The target was a ryanodine receptor Ryr domain-containing protein from Maricaulaceae, possibly a single domain of it. Its site was a largely helical surface bordered by loops.

Target sequence: MRGQKIWRRSKLTEPGIDQNRLLLIAHVCHEAMRAYRAALGEDELPPWDEAEPWQVESTLAAVRFRMAHPDAPPGVQHEQWMEEKRASGWRHGAVRDNARKMHPMMMPFNDLPDTEKRKDVLIQKVVDAFLEDV

The starting binder was a nanobody: DVQLVESGGGLVQAGGSLGLSCAASGTKFIFRSWGWYRQAPGKQREMVATSFTEGMTFYADSAKGRFTISRDNAKNTVYLQMNSLKPEDTAVYYCNYFEILSPDDAASYWGQGTQVTVSS

This is the structural model for those sequences.
């Protein structure tokens, strides 16, 4: 999708004030995560305007969750993701295997490496900063 | 056993319209984000339109104003209505959906594609 900048001059077909704000927050979250992963030496995320649709959806979901649950402690969204995936037959595996429904992050939040926990916290802090401006 | 079946492709004159559909089996559309991509000869596959699970839609600049993505959750089908077609829209069109596996990971699924040819 390199040549497909979903967000360049395109807007949502029916943008509202809340949707524009949601997209702004998601944009900042994505770029913050991109910078953090680069600093950790992990695989490079694309710039926001080149992000794949699933990356956009994942970031929007995280922003929506935090906006709806501003007092939730870190890890609540991860635990909900795990419960949903477990109900669908997913389990822990050291290497992702979609055919066998195995994923390396299928573990309790508190058991994740600190760098992975920090990613969750980073998103929450960015969202909180925008909520404090209201 | 997830299968995606595209239909509606064909030959159309410039300025004309064409409707594509993609039916899924083995998964429920309501829990997925769907999209249409296209690939013209010698070019990279590009996103044309995406319908996210909560109804938000996104379009490539080349499609905005001319194409409309929609979905029918009851029929487990996603659609792409293409109007004011141009020869530059000639491509194989692919239906796609993805499943978020974690905040930084997803699985993507593709159909076999349907040819759209726009003659001048």
């Amino acid at each position: 999708m390199r040549g497909q900048k979903i967000w360049r001059r395109s807007k949502l077909t029916e943008p509202g004030i809340d949707q524009n704000r949601l997209l702004l927050i998601a944009h900042v979250c994505h770029e913050a995560m991109r910078a953090y992963r680069a600093a950790l030496g992990e695989d490079e995320l694309p710039p926001w305007d080149e992000a794949e649709p699933w990356q956009v959806e994942s970031t929007l979901a995280a922003v929506r969750f935090r906006m709806a649950h501003p007092d939730a402690p870190p890890g609540v969204q991860h635990e909900q993701w795990m419960e949903e995936k477990r109900a669908s037959g997913w389990r822990h595996g050291a290497v992702r295997d979609n055919a066998r429904k195995m994923h390396p992050m299928m573990m309790p939040f508190n058991d994740l490496p600190d760098t992975e926990k920090r990613k969750d916290v980073l998103i929450q802090k960015v969202v909180d900063a925008f909520l404090e401006d209201v | 056993d997830v299968q995606l079946v595209e239909s509606g492709g064909g030959l159309v004159q410039a300025g004309g319209s064409l409707g594509l559909s993609c039916a899924a089996s083995g998964t429920k559309f309501i829990f997925r984000s769907w999209g249409w991509y296209r690939q013209a000869p010698g070019k990279q596959r590009e996103m044309v339109a995406t319908s996210f699970t909560e109804g938000m839609t996104f379009y490539a600049d080349s499609a905005k104003g001319r194409f409309t993505i929609s979905r029918d959750n009851a029929k487990n089908t996603v659609y792409l209505q293409m109007n004011s077609l141009k020869p530059e829209d000639t491509a194989v069109y692919y239906c796609n959906y993805f499943e978020i596996l974690s905040p930084d990971d997803a699985a993507s699924y593709w159909g076999q594609g349907t040819q759209v040819t726009v003659s001048s």

Numbering runs sequentially along each chain, without an antibody scheme. Binder loops CDR2 and CDR3 met around target P53, W54 and E57, with CDR3 reaching on to target W81 and H103. All structures and binding outcomes here were computed, and none was measured.

Round 1 tried F52W, I100Y and L101V. Binder F52 had touched target W7, P53, V56 and E57, I100 target W54 and S58, and L101 target W90. The modelled interaction became much weaker, and the start remained the working design. No reliable pose emerged; the larger aromatics may have crowded the interface.

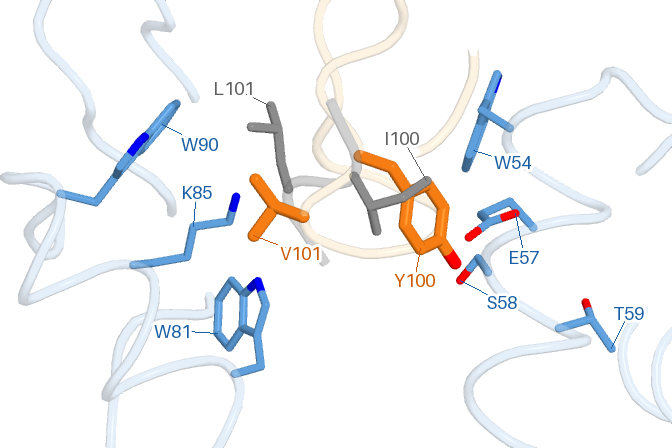
I100Y and L101V, overlaid on the earlier pose near target W54, S58 and W90, with old side chains gray, new ones orange and target residues blue. In every panel, a dashed line is a polar contact in that particular model; a bond that most other predictions lack is treated as absent in the text.

Round 2 made T53Q, I100L and L101I. Binder T53 had hydrogen-bonded to target E57, and the backbones of I100 and L101 to target K85 and W81. The modelled interaction strengthened, and all three edits were kept. Q53 only grazed target E57, but L100 now packed against it, and both backbone bonds survived. Leucine's shape possibly fitted better.

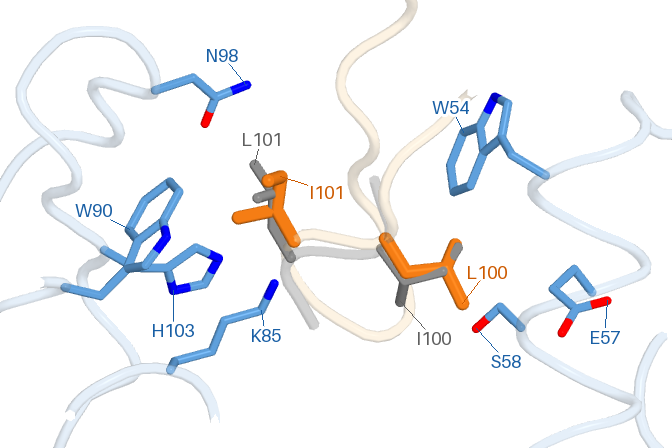
I100L and L101I beside target W54, E57, K85 and W90.

In round 3, E54M replaced a salt bridge partner of target R64, and F98V a ring lying against target P53, W54 and E57. The result was a much weaker modelled interaction. The binder shifted, with M54 against target L60 and R64 and V98 reaching only target W54. New contacts elsewhere apparently could not replace the lost charge pair and aromatic surface.

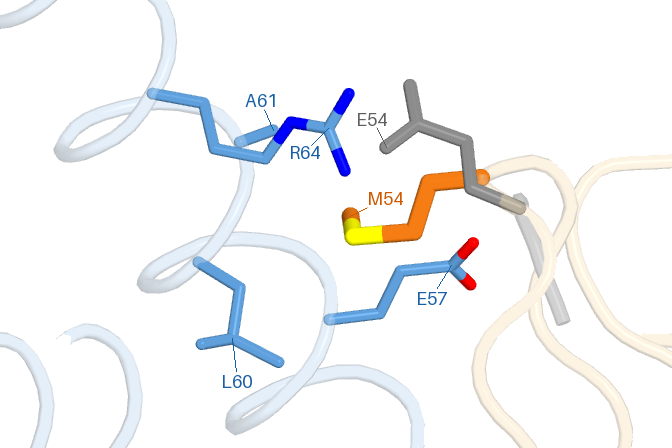
E54M near target L60 and R64.

Round 4 paired I101H with S102V. Binder I101 had rested on target W90, while S102 sat against target W81 and hydrogen-bonded to target H103. The modelled interaction weakened sharply, leaving no trustworthy placement. Valine has no hydroxyl and histidine is more polar than isoleucine, so either could have disturbed this patch.

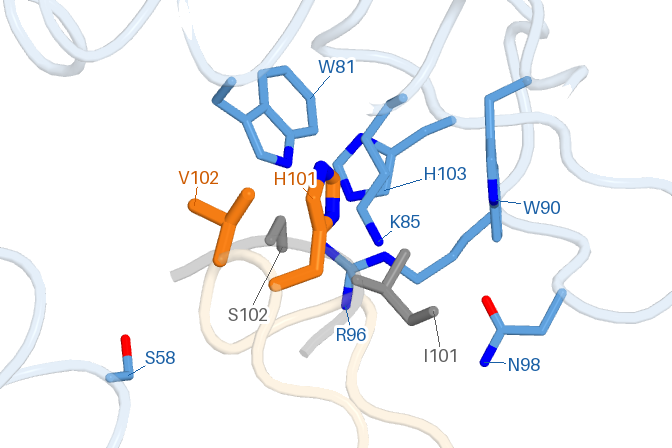
I101H and S102V, overlaid on the earlier pose by target W81, W90 and H103.

F52L, M56I, L100W and S102G came in round 5. Binder F52 and L100 had flanked target E57, M56 had touched target Q19 and L23, and S102 had bonded to target H103. The modelled interaction was far weaker, its geometry uncertain. Tryptophan's bulk and the missing hydroxyl were plausible causes.

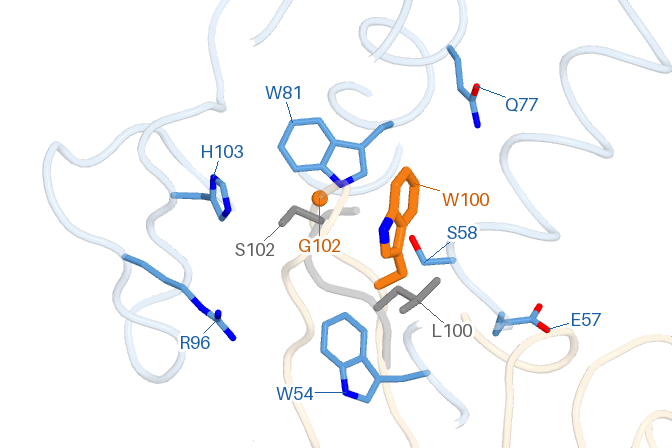
L100W and S102G among target W54, E57, W81 and H103.

Round 6 combined K28S, F52L, E54G and F98G. Binder K28 had no lasting partner, E54 had paired with target R64, and both phenylalanines had covered target P53 and E57. Much of the modelled interaction's strength was lost, along with any dependable pose. The glycines probably removed too much contact surface.

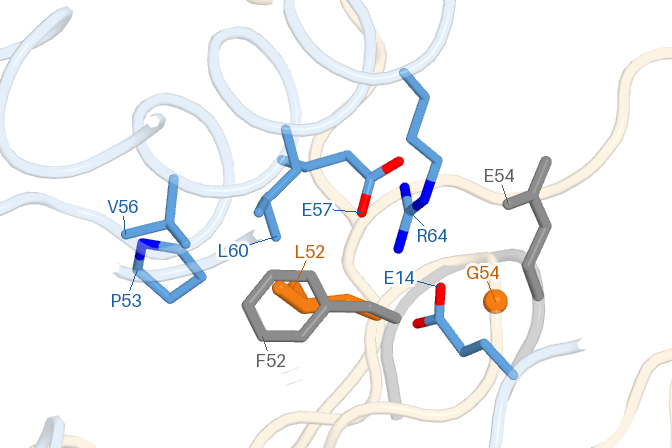
F52L and E54G with target P53, E57 and R64.

Round 7 introduced Q53L and M56I, where glutamine had brushed target E57 and methionine had lain against target Q19 and L23. The modelled interaction grew stronger, and this became the working design. L53 packed against target E57 and made a backbone hydrogen bond to target R64, while I56 added target L60 to its partners. Closer nonpolar packing seemingly outweighed a lost salt bridge between binder E99 and target K85.

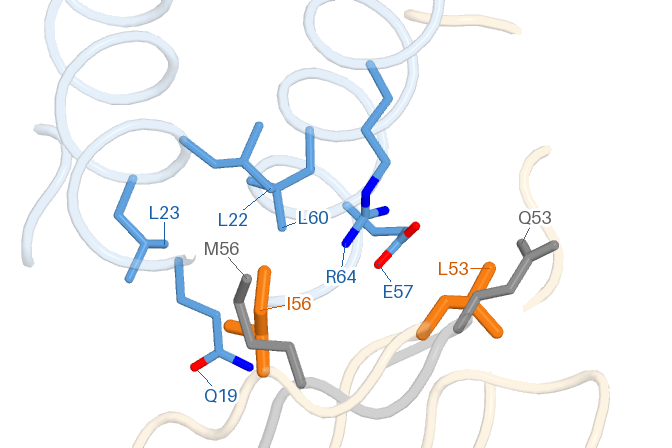
Q53L and M56I against target Q19, L23, E57, L60 and R64.

Round 8 tested T50A, G55R, S102G and D105S. Binder T50 had touched target P53, G55 had skimmed target Q19, S102 had bonded to target H103, and D105 had formed a salt bridge with target R96. A far weaker modelled interaction followed, with no credible pose. Lost polar contacts or crowding by arginine might have been responsible.

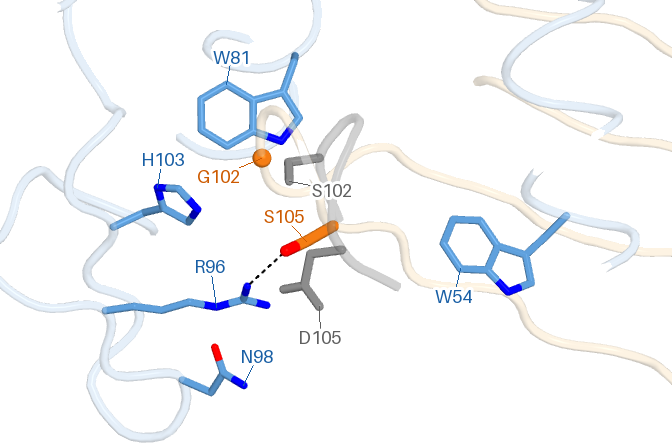
D105S and S102G near target W81, R96 and H103.

The edits of round 9 were L53R, L100M and S102E. Both leucines had contacted target E57, and the serine target W81 and H103. The modelled interaction weakened greatly, and the binder could not be placed reliably. Glutamate may have been too long and too charged for the serine's niche.

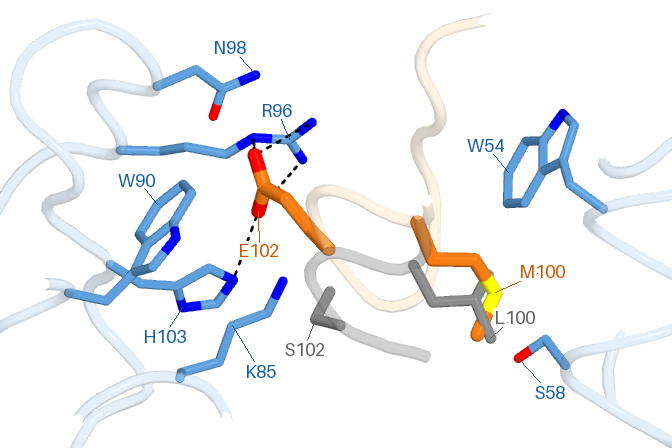
L100M and S102E beside target W54, S58 and H103.

Round 10 brought F29L, F52L, F58L and A106P. Binder F29 had lacked a steady contact; F52 had touched target P53, V56, E57 and L60, F58 target L23, W48 and V56, and A106 target W54. The modelled interaction came out stronger, and all four edits were carried forward. L52 gave up only target L60, L58 settled on target P53, P106 stayed on target W54, and binder L53 gained a backbone bond to target E57. Proline perhaps stiffened CDR3 usefully. F52L had appeared in two losing sets, which showed how little a grouped result says about one member.

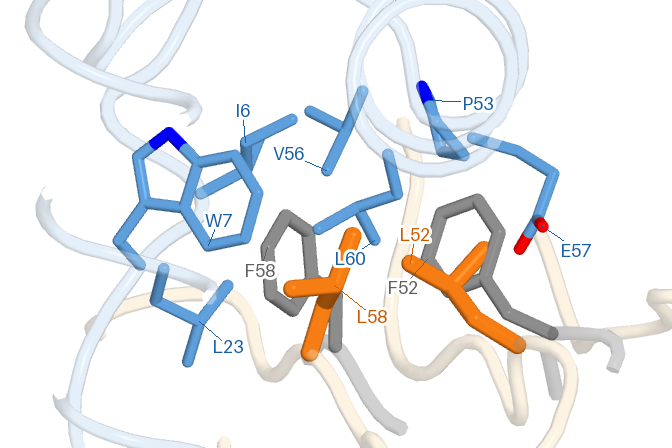
F52L and F58L around target L23, P53, V56 and E57.

Round 11 made I56F, Y59E, S102G and D104E. Binder I56 had met target Q19, L23 and L60, Y59 had no stable partner, S102 had bonded to target H103, and D104 had by now paired with target R37. This set weakened the modelled interaction. F56 and E104 kept their partners and E59 brushed target W7 and R8, but G102 lost the hydrogen bond and binder E54 its salt bridge to target R64. Those polar losses were the likeliest explanation.

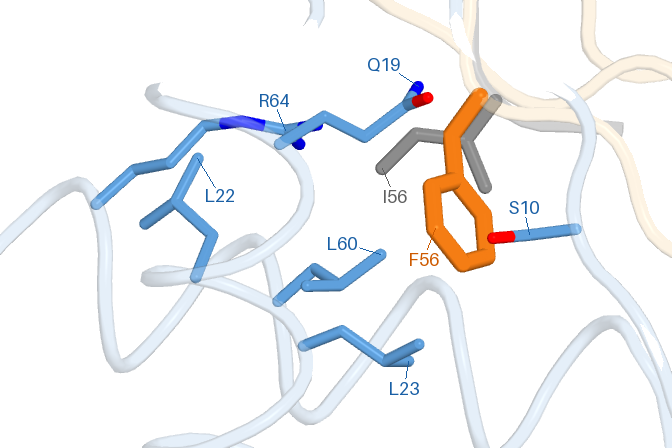
I56F beside target Q19, L23 and L60.

In round 12 came G55A, F98I, S102N and P106G. Binder G55 had grazed target Q19, F98 and P106 had both met target W54, and S102 had engaged target H103. The modelled interaction turned much weaker, without a settled pose. Losing the ring, displacing the serine or loosening the loop could each have contributed.

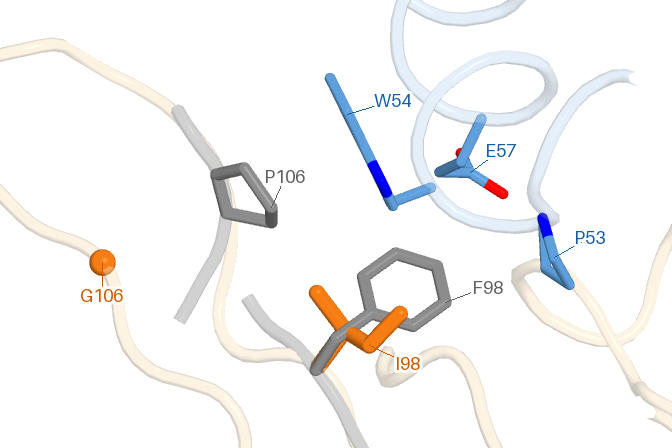
F98I and P106G, overlaid on the earlier pose at target P53, W54 and E57.

Round 13 joined P103V to D104E. The proline's backbone had bonded to target S58, and the aspartate had paired with target R37. The modelled interaction got weaker. Both contacts persisted, but E104 lay near target E116, suggesting repulsion between like charges. That approach had not appeared with D104E in round 11, so losing proline's rigidity may also have mattered.

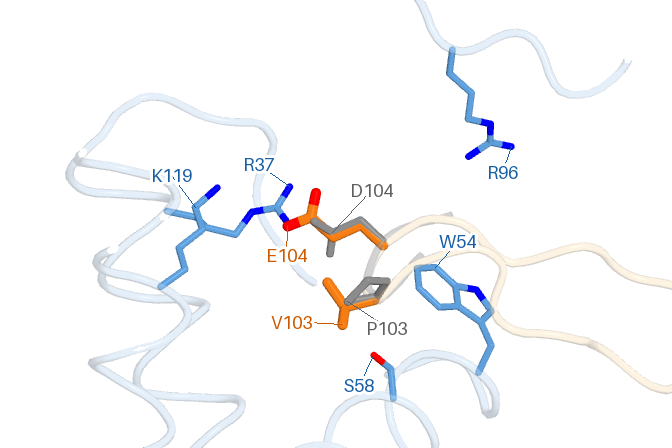
P103V and D104E near target R37 and S58.

Round 14 tried S33T, T50A, L52E and T57K. Binder S33 had hydrogen-bonded to target E57, T50 had touched target P53, L52 had covered target P53, V56 and E57, and T57 had no regular contact. The modelled interaction was greatly weakened, and its arrangement was unclear. Glutamate probably suited neither the nonpolar patch nor the neighbouring acid.

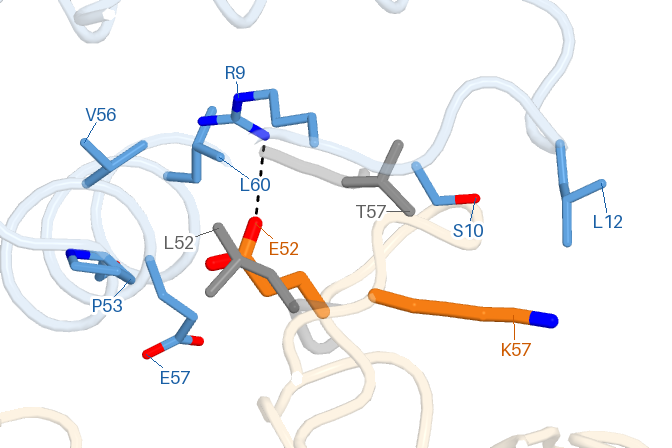
L52E and T57K with target P53, V56 and E57.

Round 15 edited CDR1 with F31D and S33P. Binder F31 had made no persistent contact, whereas S33 had bonded to target E57. A stronger modelled interaction resulted, and both edits stayed. D31 found no steady partner and P33 merely skimmed target E57, so the contacts did not explain the gain.

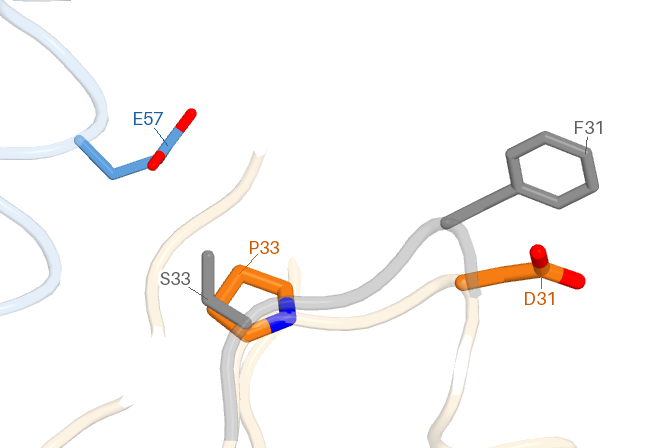
F31D and S33P shown with target E57.

That design, carrying the edits of rounds 2, 7, 10 and 15, was the best overall, with a modelled interaction far stronger than the start's: DVQLVESGGGLVQAGGSLGLSCAASGTKLIDRPWGWYRQAPGKQREMVATSLLEGITLYADSAKGRFTISRDNAKNTVYLQMNSLKPEDTAVYYCNYFELISPDDPASYWGQGTQVTVSS

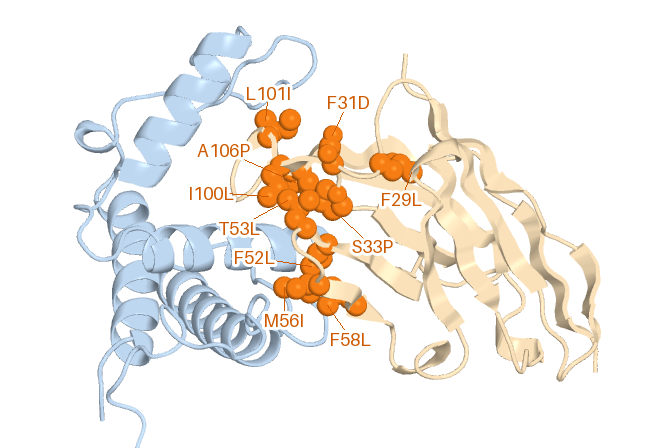
The whole final complex, with the target pale blue, the binder pale orange and side chains that differ from the start as orange spheres.

In CDR2, the predictions favored medium-sized aliphatic side chains: binder L52 and L58 over target P53 and V56, L53 against target E57, and I56 by target L23 and L60. In CDR3 they favored aromatic F98 with L100 and P106 around target W54, and I101 on target W90. Polar anchors completed the interface: the small hydroxyl of binder S102 at target H103, and acidic E54, D104 and D105 beside target R64, R37 and R96, respectively.

The predictions disfavored sets that replaced binder F98 or S102, put a large aromatic at binder position 100 or an acid at 52, or lengthened binder D104. Because every round changed several residues, these preferences remained inferences from combinations of edits.